# Nanobody mutations against a Kosakonia DsbA family protein

The target is a DsbA family protein from Kosakonia radicincitans, possibly a single domain of it. The binding site spans an N-terminal strand, the adjoining Cys-Pro-Trp-Cys motif, a proline-containing loop and several helices.

Target sequence: MDLYTEITCPWCFVGLHRLDKVLQERFPGVGADIHHHPVLLLPDAPAAGLFIPDLLRARYGVTDAKSAFARPDAEARASGFDLDLNRQRYAYPTPAAHAIILAARERGTQHQLAVAITDAYFLAARNIADAEILADVATACGFSRDEARTLALDPACHKQIEQEASSST

Starting nanobody: QVKLQESGGGLVQPGGSLRLSCASSVPIERLPRMGWYRQAPGKQRELVAGINFLYYINYADSVKGRFTISRDDAKNTVFLQMNSLTTEDTAVYYCNARRQSDGTFKKYWGQGTQVTVSS

The two are predicted to dock like this:
Amino acid sequence: MDLYTEITCPWCFVGLHRLDKVLQERFPGVGADIHHHPVLLLPDAPAAGLFIPDLLRARYGVTDAKSAFARPDAEARASGFDLDLNRQRYAYPTPAAHAIILAARERGTQHQLAVAITDAYFLAARNIADAEILADVATACGFSRDEARTLALDPACHKQIEQEASSST
Amino acid sequence: QVKLQESGGGLVQPGGSLRLSCASSVPIERLPRMGWYRQAPGKQRELVAGINFLYYINYADSVKGRFTISRDDAKNTVFLQMNSLTTEDTAVYYCNARRQSDGTFKKYWGQGTQVTVSS
């Protein structure tokens, strides 16, 4: 199974949790081979992130981001998750996170790590562009902190992710 | 399924302007990213401009300052305003959307509209 996902996309958060619920309930004991491929929704975003309320206000005069995110919040709550899109104020670049997810493929923890990073971003409002935050999350998924930090900061890994995410069709 | 229909292509002189439109069969506020790509004869398809659900916009370097992407959610339409056109802008222009379904993104393409810049 090949999934094309972005960490900062709320519909990916909802869809991954729904997929896992279906796999657990209807196919228990099936070892699905889930391969994650990077999607970048924020190419060229600054390392400090983009302040989401300013983006929405500047483009459409939206003064209440809560109304803009109401549908993904409702879908997550219908699936049993406490998703409040206003909890996370920043949209961070994701190449560092995707680099560790790519490396998790050979460790057999890729799907677990992708979900954990997505949860850290949406549920705990963590800065998933920060190598120390990524290292904290990755230690539960077969990485030492030093390994995860090195991958998160490696410019060659970032370039590989940018190239893979930009591939056509 | 997402169906995309481009319009607004044609023949234009260097320095001229065109406005491309892309109508979507589904509400575009539900599409995490839309954009315009182009493919010149003998070249690979390349990104021209993209806009996401947070209204973050990115442009190819070759079109910055000349092209403007915009969206109208009420009309389910994305636009590309192309100004100061040169012969290097001659290509088939494709509208693209990414839709998230079942935990994954899928790509959808229009049929393309020809833009020809020639004196």
């Amino acid at each position: 199974m090949d999934l094309y996902t972005e960490i900062t996309c709320p519909w990916c958060f909802v869809g991954l949790h729904r997929l896992d619920k279906v796999l657990q309930e209807r196919f228990p004991g099936v070892g699905a081979d889930i391969h994650h491929h990077p999607v970048l929704l924020l190419p060229d975003a600054p390392a400090a992130g983009l302040f989401i309320p300013d983006l929405l206000r500047a483009r459409y005069g939206v003064t209440d981001a809560k109304s803009a995110f109401a549908r993904p919040d409702a879908e997550a709550r219908a699936s049993g998750f406490d998703l409040d899109l206003n909890r996370q104020r920043y949209a961070y670049p994701t190449p560092a996170a995707h680099a560790i997810i790519l490396a998790a493929r050979e460790r057999g923890t890729q799907h677990q790590l992708a979900v954990a990073i997505t949860d850290a971003y949406f549920l705990a409002a963590r800065n998933i562009a920060d190598a120390e935050i990524l290292a904290d999350v990755a230690t539960a998924c077969g990485f030492s902190r030093d390994e995860a930090r090195t991958l998160a900061l490696d410019p060659a890994c970032h370039k590989q992710i940018e190239q893979e995410a930009s591939s056509s069709t | 399924q997402v169906k995309l229909q481009e319009s607004g292509g044609g023949l234009v002189q260097p320095g001229g302007s065109l406005r491309l439109s892309c109508a979507s069969s589904v509400p575009i506020e539900r599409l995490p990213r839309m954009g315009w790509y182009r493919q010149a004869p003998g070249k690979q398809r390349e990104l021209v401009a993209g806009i996401n659900f947070l209204y973050y916009i990115n442009y190819a370097d070759s079109v910055k300052g000349r092209f403007t992407i915009s969206r109208d959610d009420a009309k389910n339409t994305v636009f590309l305003q192309m100004n100061s056109l040169t012969t290097e802008d001659t290509a088939v222009y494709y509208c693209n959307a990414r839709r998230q379904s079942d935990g994954t993104f899928k790509k959808y393409w229009g049929q393309g509209t020809q833009v020809t810049v020639s004196s």

Residues are numbered sequentially along each chain, without an antibody numbering scheme. All structures here are computed, and each effect on binding comes from a calculation on the interface, not from an experiment. Every variant makes one mutation in the working design, the best so far, and is compared with it.

## Y55G

In the binder's CDR2, Y55 lies against target L56, R59 and Y60. With glycine here, the nanobody is far less likely to bind, by the model. No reliable pose emerges, perhaps because glycine both removes the ring and loosens the loop.

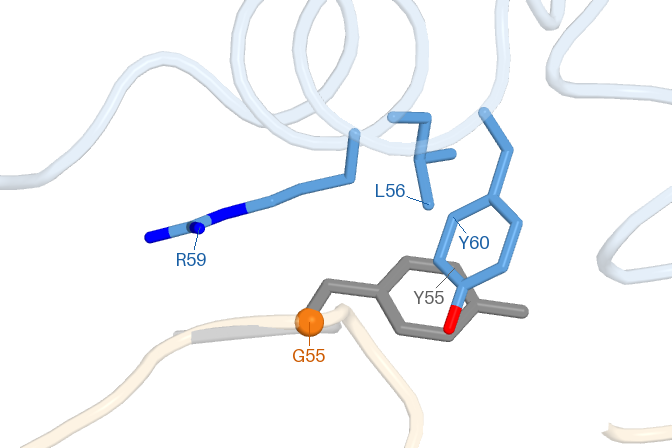
Y55G is laid onto the earlier design's pose near target L56, R59 and Y60, with the old side chain gray, the new residue orange and target residues blue. Dashes in these pictures mark polar contacts in a single prediction; the discussion ignores those that don't recur across predictions.

## G103N

G103 in CDR3 only grazes target L3, Y4, T5, G15 and L16. Asparagine ranks far lower, and the complex cannot be placed with confidence. A polar amide may fit poorly in this close, largely nonpolar spot.

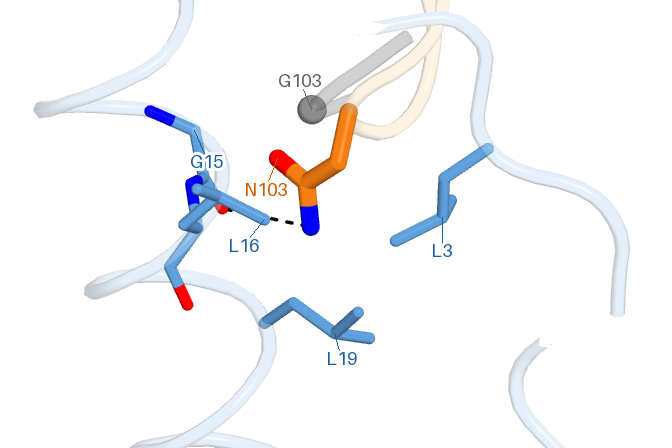
G103N is shown with target L3, G15, L16 and L19.

## Y55S

Serine now replaces the CDR2 tyrosine that rests on target L56, R59 and Y60. Predicted affinity is much lower, again without a dependable pose. A hydroxyl alone apparently cannot stand in for the ring's broad surface.

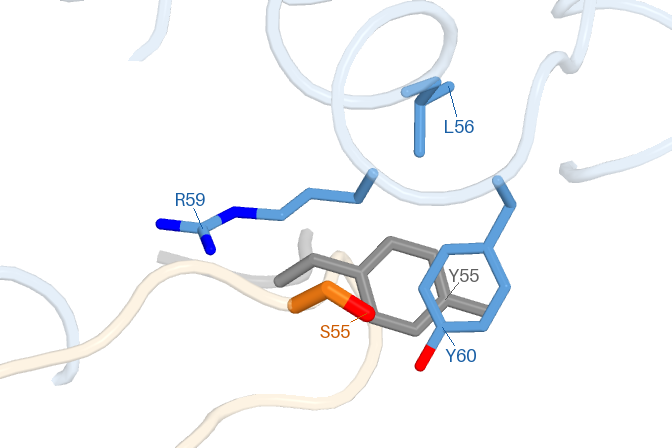
Y55S is overlaid on the earlier design's pose beside target L56, R59 and Y60.

## L54F

Binder L54, also in CDR2, touches target I52 and F69. The phenylalanine variant ranks much lower and has no trustworthy pose. Both residues are hydrophobic, so the likely problem is the size or shape of the rigid ring.

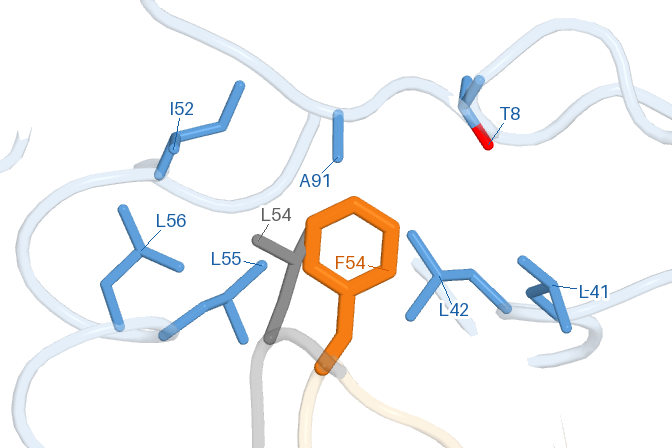
L54F is shown among target T8, L41, L42, I52, L55, L56 and A91.

## N58R

N58 of CDR2 sits against P43 in the target's loop. Arginine makes binding far less likely, by the model. Although target D44 could offer a charge partner, no convincing pose forms, and the one original contact does not explain so large a loss.

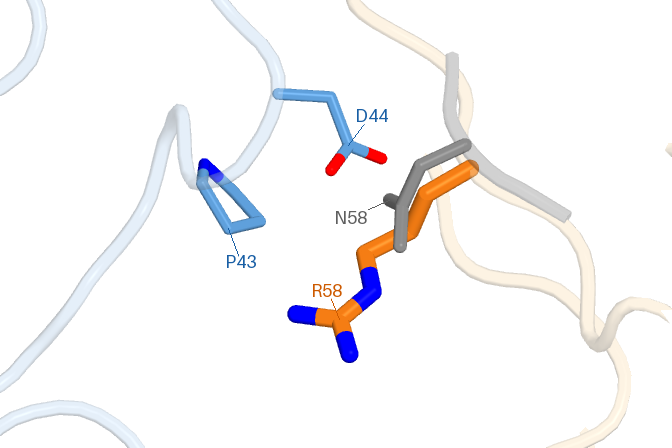
N58R is shown beside target P43 and D44.

## F53Y

F53 in CDR2 covers target P10, W11 and L41. With tyrosine, predicted affinity is higher, and F53Y enters the working design.

Y53 keeps P10 and W11, touches F69 in place of L41, and hydrogen-bonds to the backbone of target T8. The added hydroxyl probably supplies a polar anchor while the ring stays in contact. The gain comes despite the loss of two contacts, binder I57 with target R59 and binder R71 with target Y60.

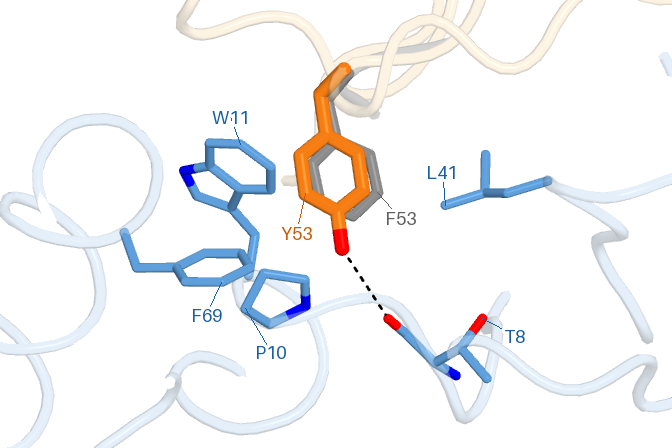
F53Y is shown with target T8, P10, W11, L41 and F69.

## G103S

Serine adds a small side chain at G103, where CDR3 skims target L3, Y4, T5, G15 and L16. This variant ranks lower than the working design.

S103 meets target G15 and L19. Binder Y53 regains target L41, and the two contacts just lost by binder I57 and R71 return. These additions do not explain the drop, but even a small side chain may disturb a loop conformation that suits glycine.

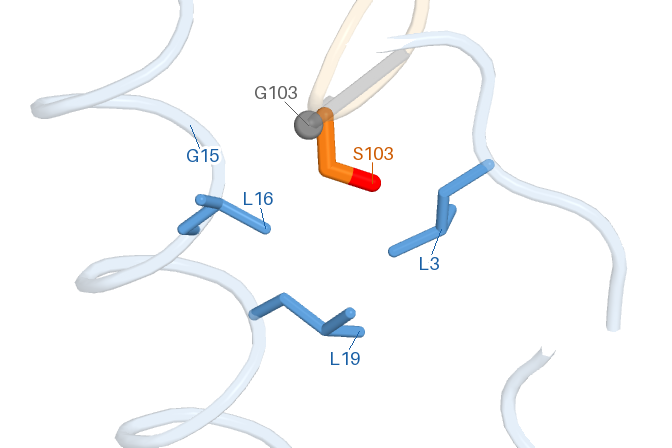
G103S is shown with target L3, G15, L16 and L19.

## Y53S

Binder Y53 bonds to the target's T8 backbone and leans on P10, W11 and F69. Serine leaves predicted affinity far lower, with no credible pose. It retains a hydroxyl, but probably needs the ring both to cover this patch and to reach T8.

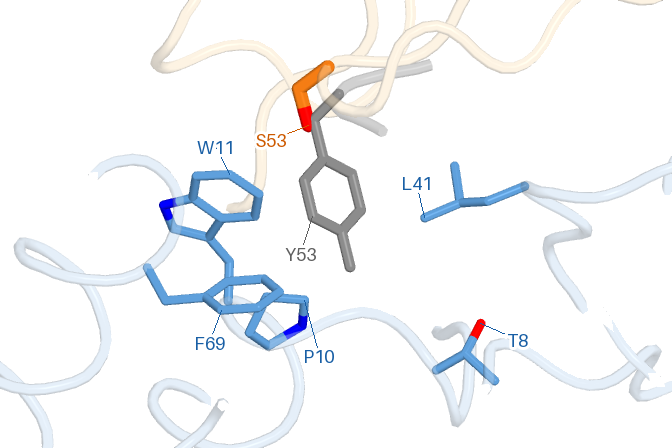
Y53S is laid onto the earlier design's pose with target T8, P10, W11, L41 and F69.

## G103V

Valine puts a branched, nonpolar group at G103, which lightly contacts the target's N-terminal strand, G15 and L16. By the model, the variant is less likely to bind.

V103 rests against target L3, G15 and L19, while binder R33 bonds to the target's L41 backbone and Y53 touches L41. Since a hydrophobic residue also falls short, polarity cannot be the whole problem. Limited room or backbone strain is a plausible common cause.

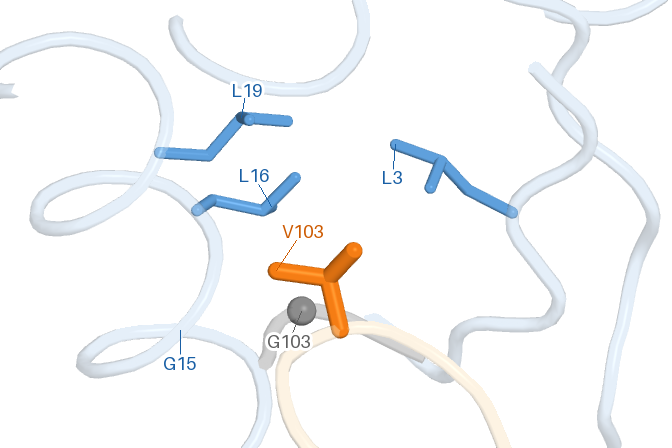
G103V is shown with target L3, G15, L16 and L19.

## G103R

The same CDR3 glycine, in faint contact with target L3, Y4, T5, G15 and L16, becomes arginine. The variant ranks far lower and yields no reliable pose. A long, charged side chain is probably hard to accommodate so near the target. The working design keeps G103.

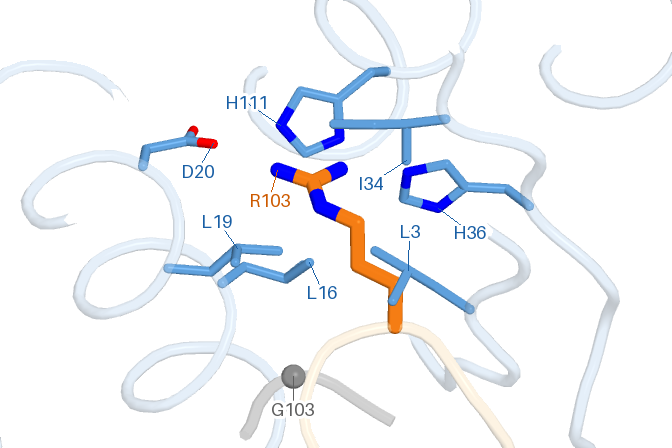
G103R is overlaid on the earlier design's pose among target L3, L16, L19, D20, I34, H36 and H111.

## Y56R

In the working design, Y56 of CDR2 lies along target L42, P43, A45 and L50, and hydrogen-bonds to the P43 and A45 backbone. Predicted affinity is lower with arginine.

R56 keeps L42 and L50 and forms a salt bridge with target D44, but the backbone bonds disappear. Binder P32 loses target L41 and R33 loses P43, while Y53 gains L41. The salt bridge seemingly cannot repay tyrosine's close fit to this loop.

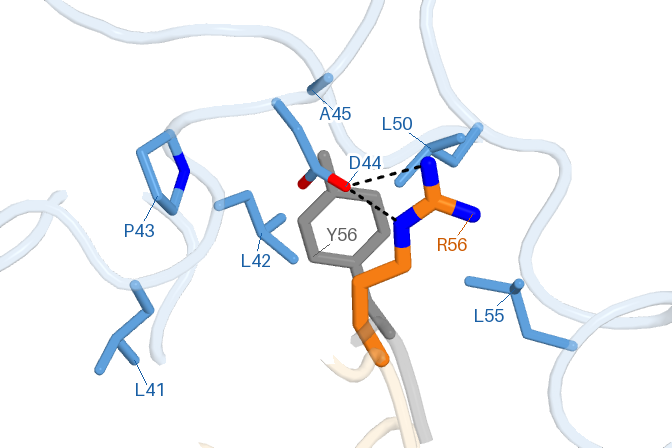
Y56R is shown with target L41, L42, P43, D44, A45, L50 and L55.

## R30D

R30 in CDR1 touches the target's R71, placing two positive charges close together. With aspartate, the nanobody is more likely to bind, by the model, and R30D joins F53Y in the working design.

D30 forms a salt bridge with target R71, and binder R33 gains a hydrogen bond to the target's L41 backbone. Turning repulsion into attraction is the likely source of the benefit.

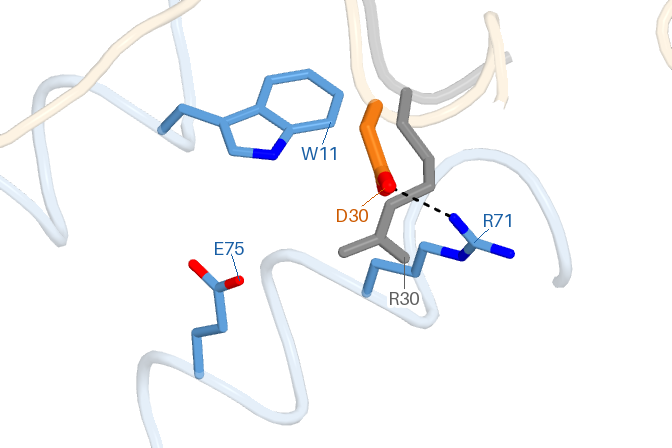
R30D is shown with target W11, R71 and E75.

## Y55R

Binder Y55, which now touches only target R59, changes to arginine. Predicted affinity is much lower.

R55 contacts target R59 and Y60, with a backbone hydrogen bond to R59, and binder Y53 picks up L41. The extra contacts do not account for the loss. A positive charge beside R59 may be costly, on top of removing the ring.

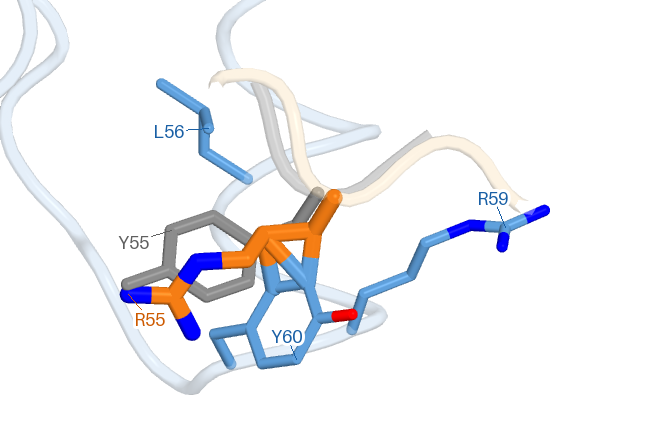
Y55R is shown with target L56, R59 and Y60.

## N58E

Glutamate brings a negative charge to binder position 58, where asparagine touches target P43. The variant ranks far lower, and its pose is unresolved. Repulsion from target D44 could contribute, but arginine also fared badly, which suggests that long, charged residues of either sign fit poorly.

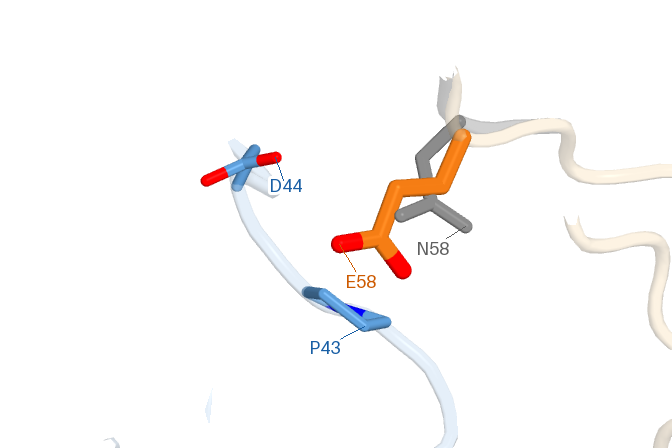
N58E is laid onto the earlier design's pose beside target P43 and D44.

## Y55P

Proline replaces the CDR2 tyrosine resting on target R59. The variant is less likely to bind, by the model, and is not carried forward.

P55 touches target L55 and R59, while binder P32 loses L41. The drop is milder than with glycine, serine or arginine, though the first two were made in an earlier design. Proline's compact, nonpolar ring may partly replace tyrosine's surface.

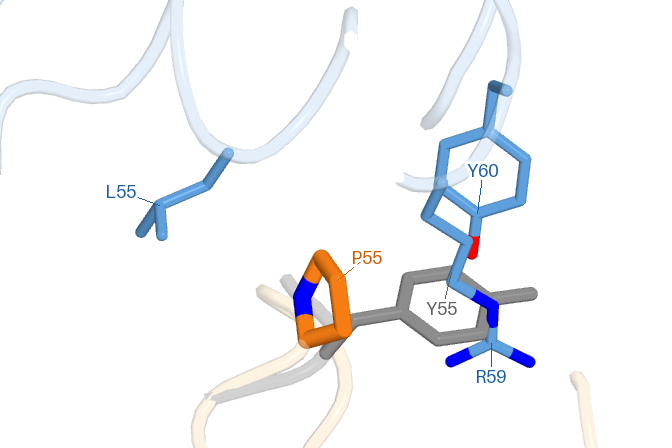
Y55P is shown with target L55, R59 and Y60.

## The final design

The best design carries F53Y and R30D. It ranks far higher than the starting nanobody, and its predicted interface is moderately confident.

Final sequence: QVKLQESGGGLVQPGGSLRLSCASSVPIEDLPRMGWYRQAPGKQRELVAGINYLYYINYADSVKGRFTISRDDAKNTVFLQMNSLTTEDTAVYYCNARRQSDGTFKKYWGQGTQVTVSS

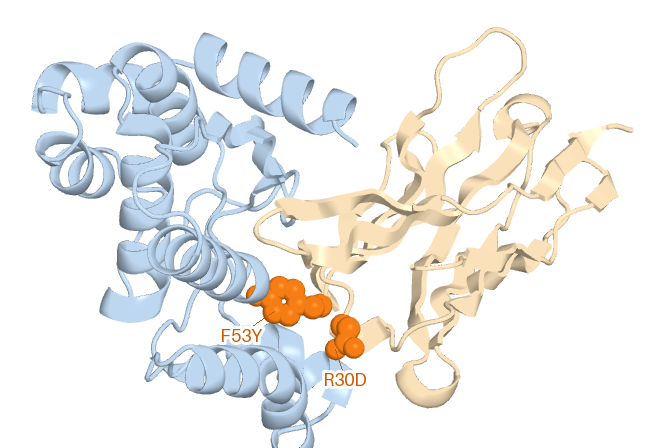
The whole final complex has the target in pale blue and the binder in pale orange, with side chains that differ from the start as orange spheres.

## What this target wants from a binder

The predictions favor a closely fitted, aromatic CDR2. Binder position 53 does best with tyrosine, which covers target P10, W11 and F69 and bonds to the T8 backbone. Leucine at 54 suits target I52 and F69, tyrosine at 55 suits R59, and tyrosine at 56 follows the target loop from L42 to L50. The compact, neutral N58 is preferred beside target P43. In CDR1, aspartate at 30 complements target R71.

In CDR3, glycine at 103 outranks every replacement tried. Neighboring T104 and F105 hydrogen-bond to the target's Y4 backbone, and F105 reaches target C9, C12, V39 and L41. Binder R33 and N52 bond to the L41 backbone. These four binder residues are never mutated, so their importance is inferred from contacts alone.

The predictions argue against a side chain at binder position 103, a bulkier ring at 54, removal of the rings at 53, 55 or 56, long charged residues at 58, and positive charge facing target R59 or R71. Added contacts, even a salt bridge, are not favored when they displace a residue that already fits.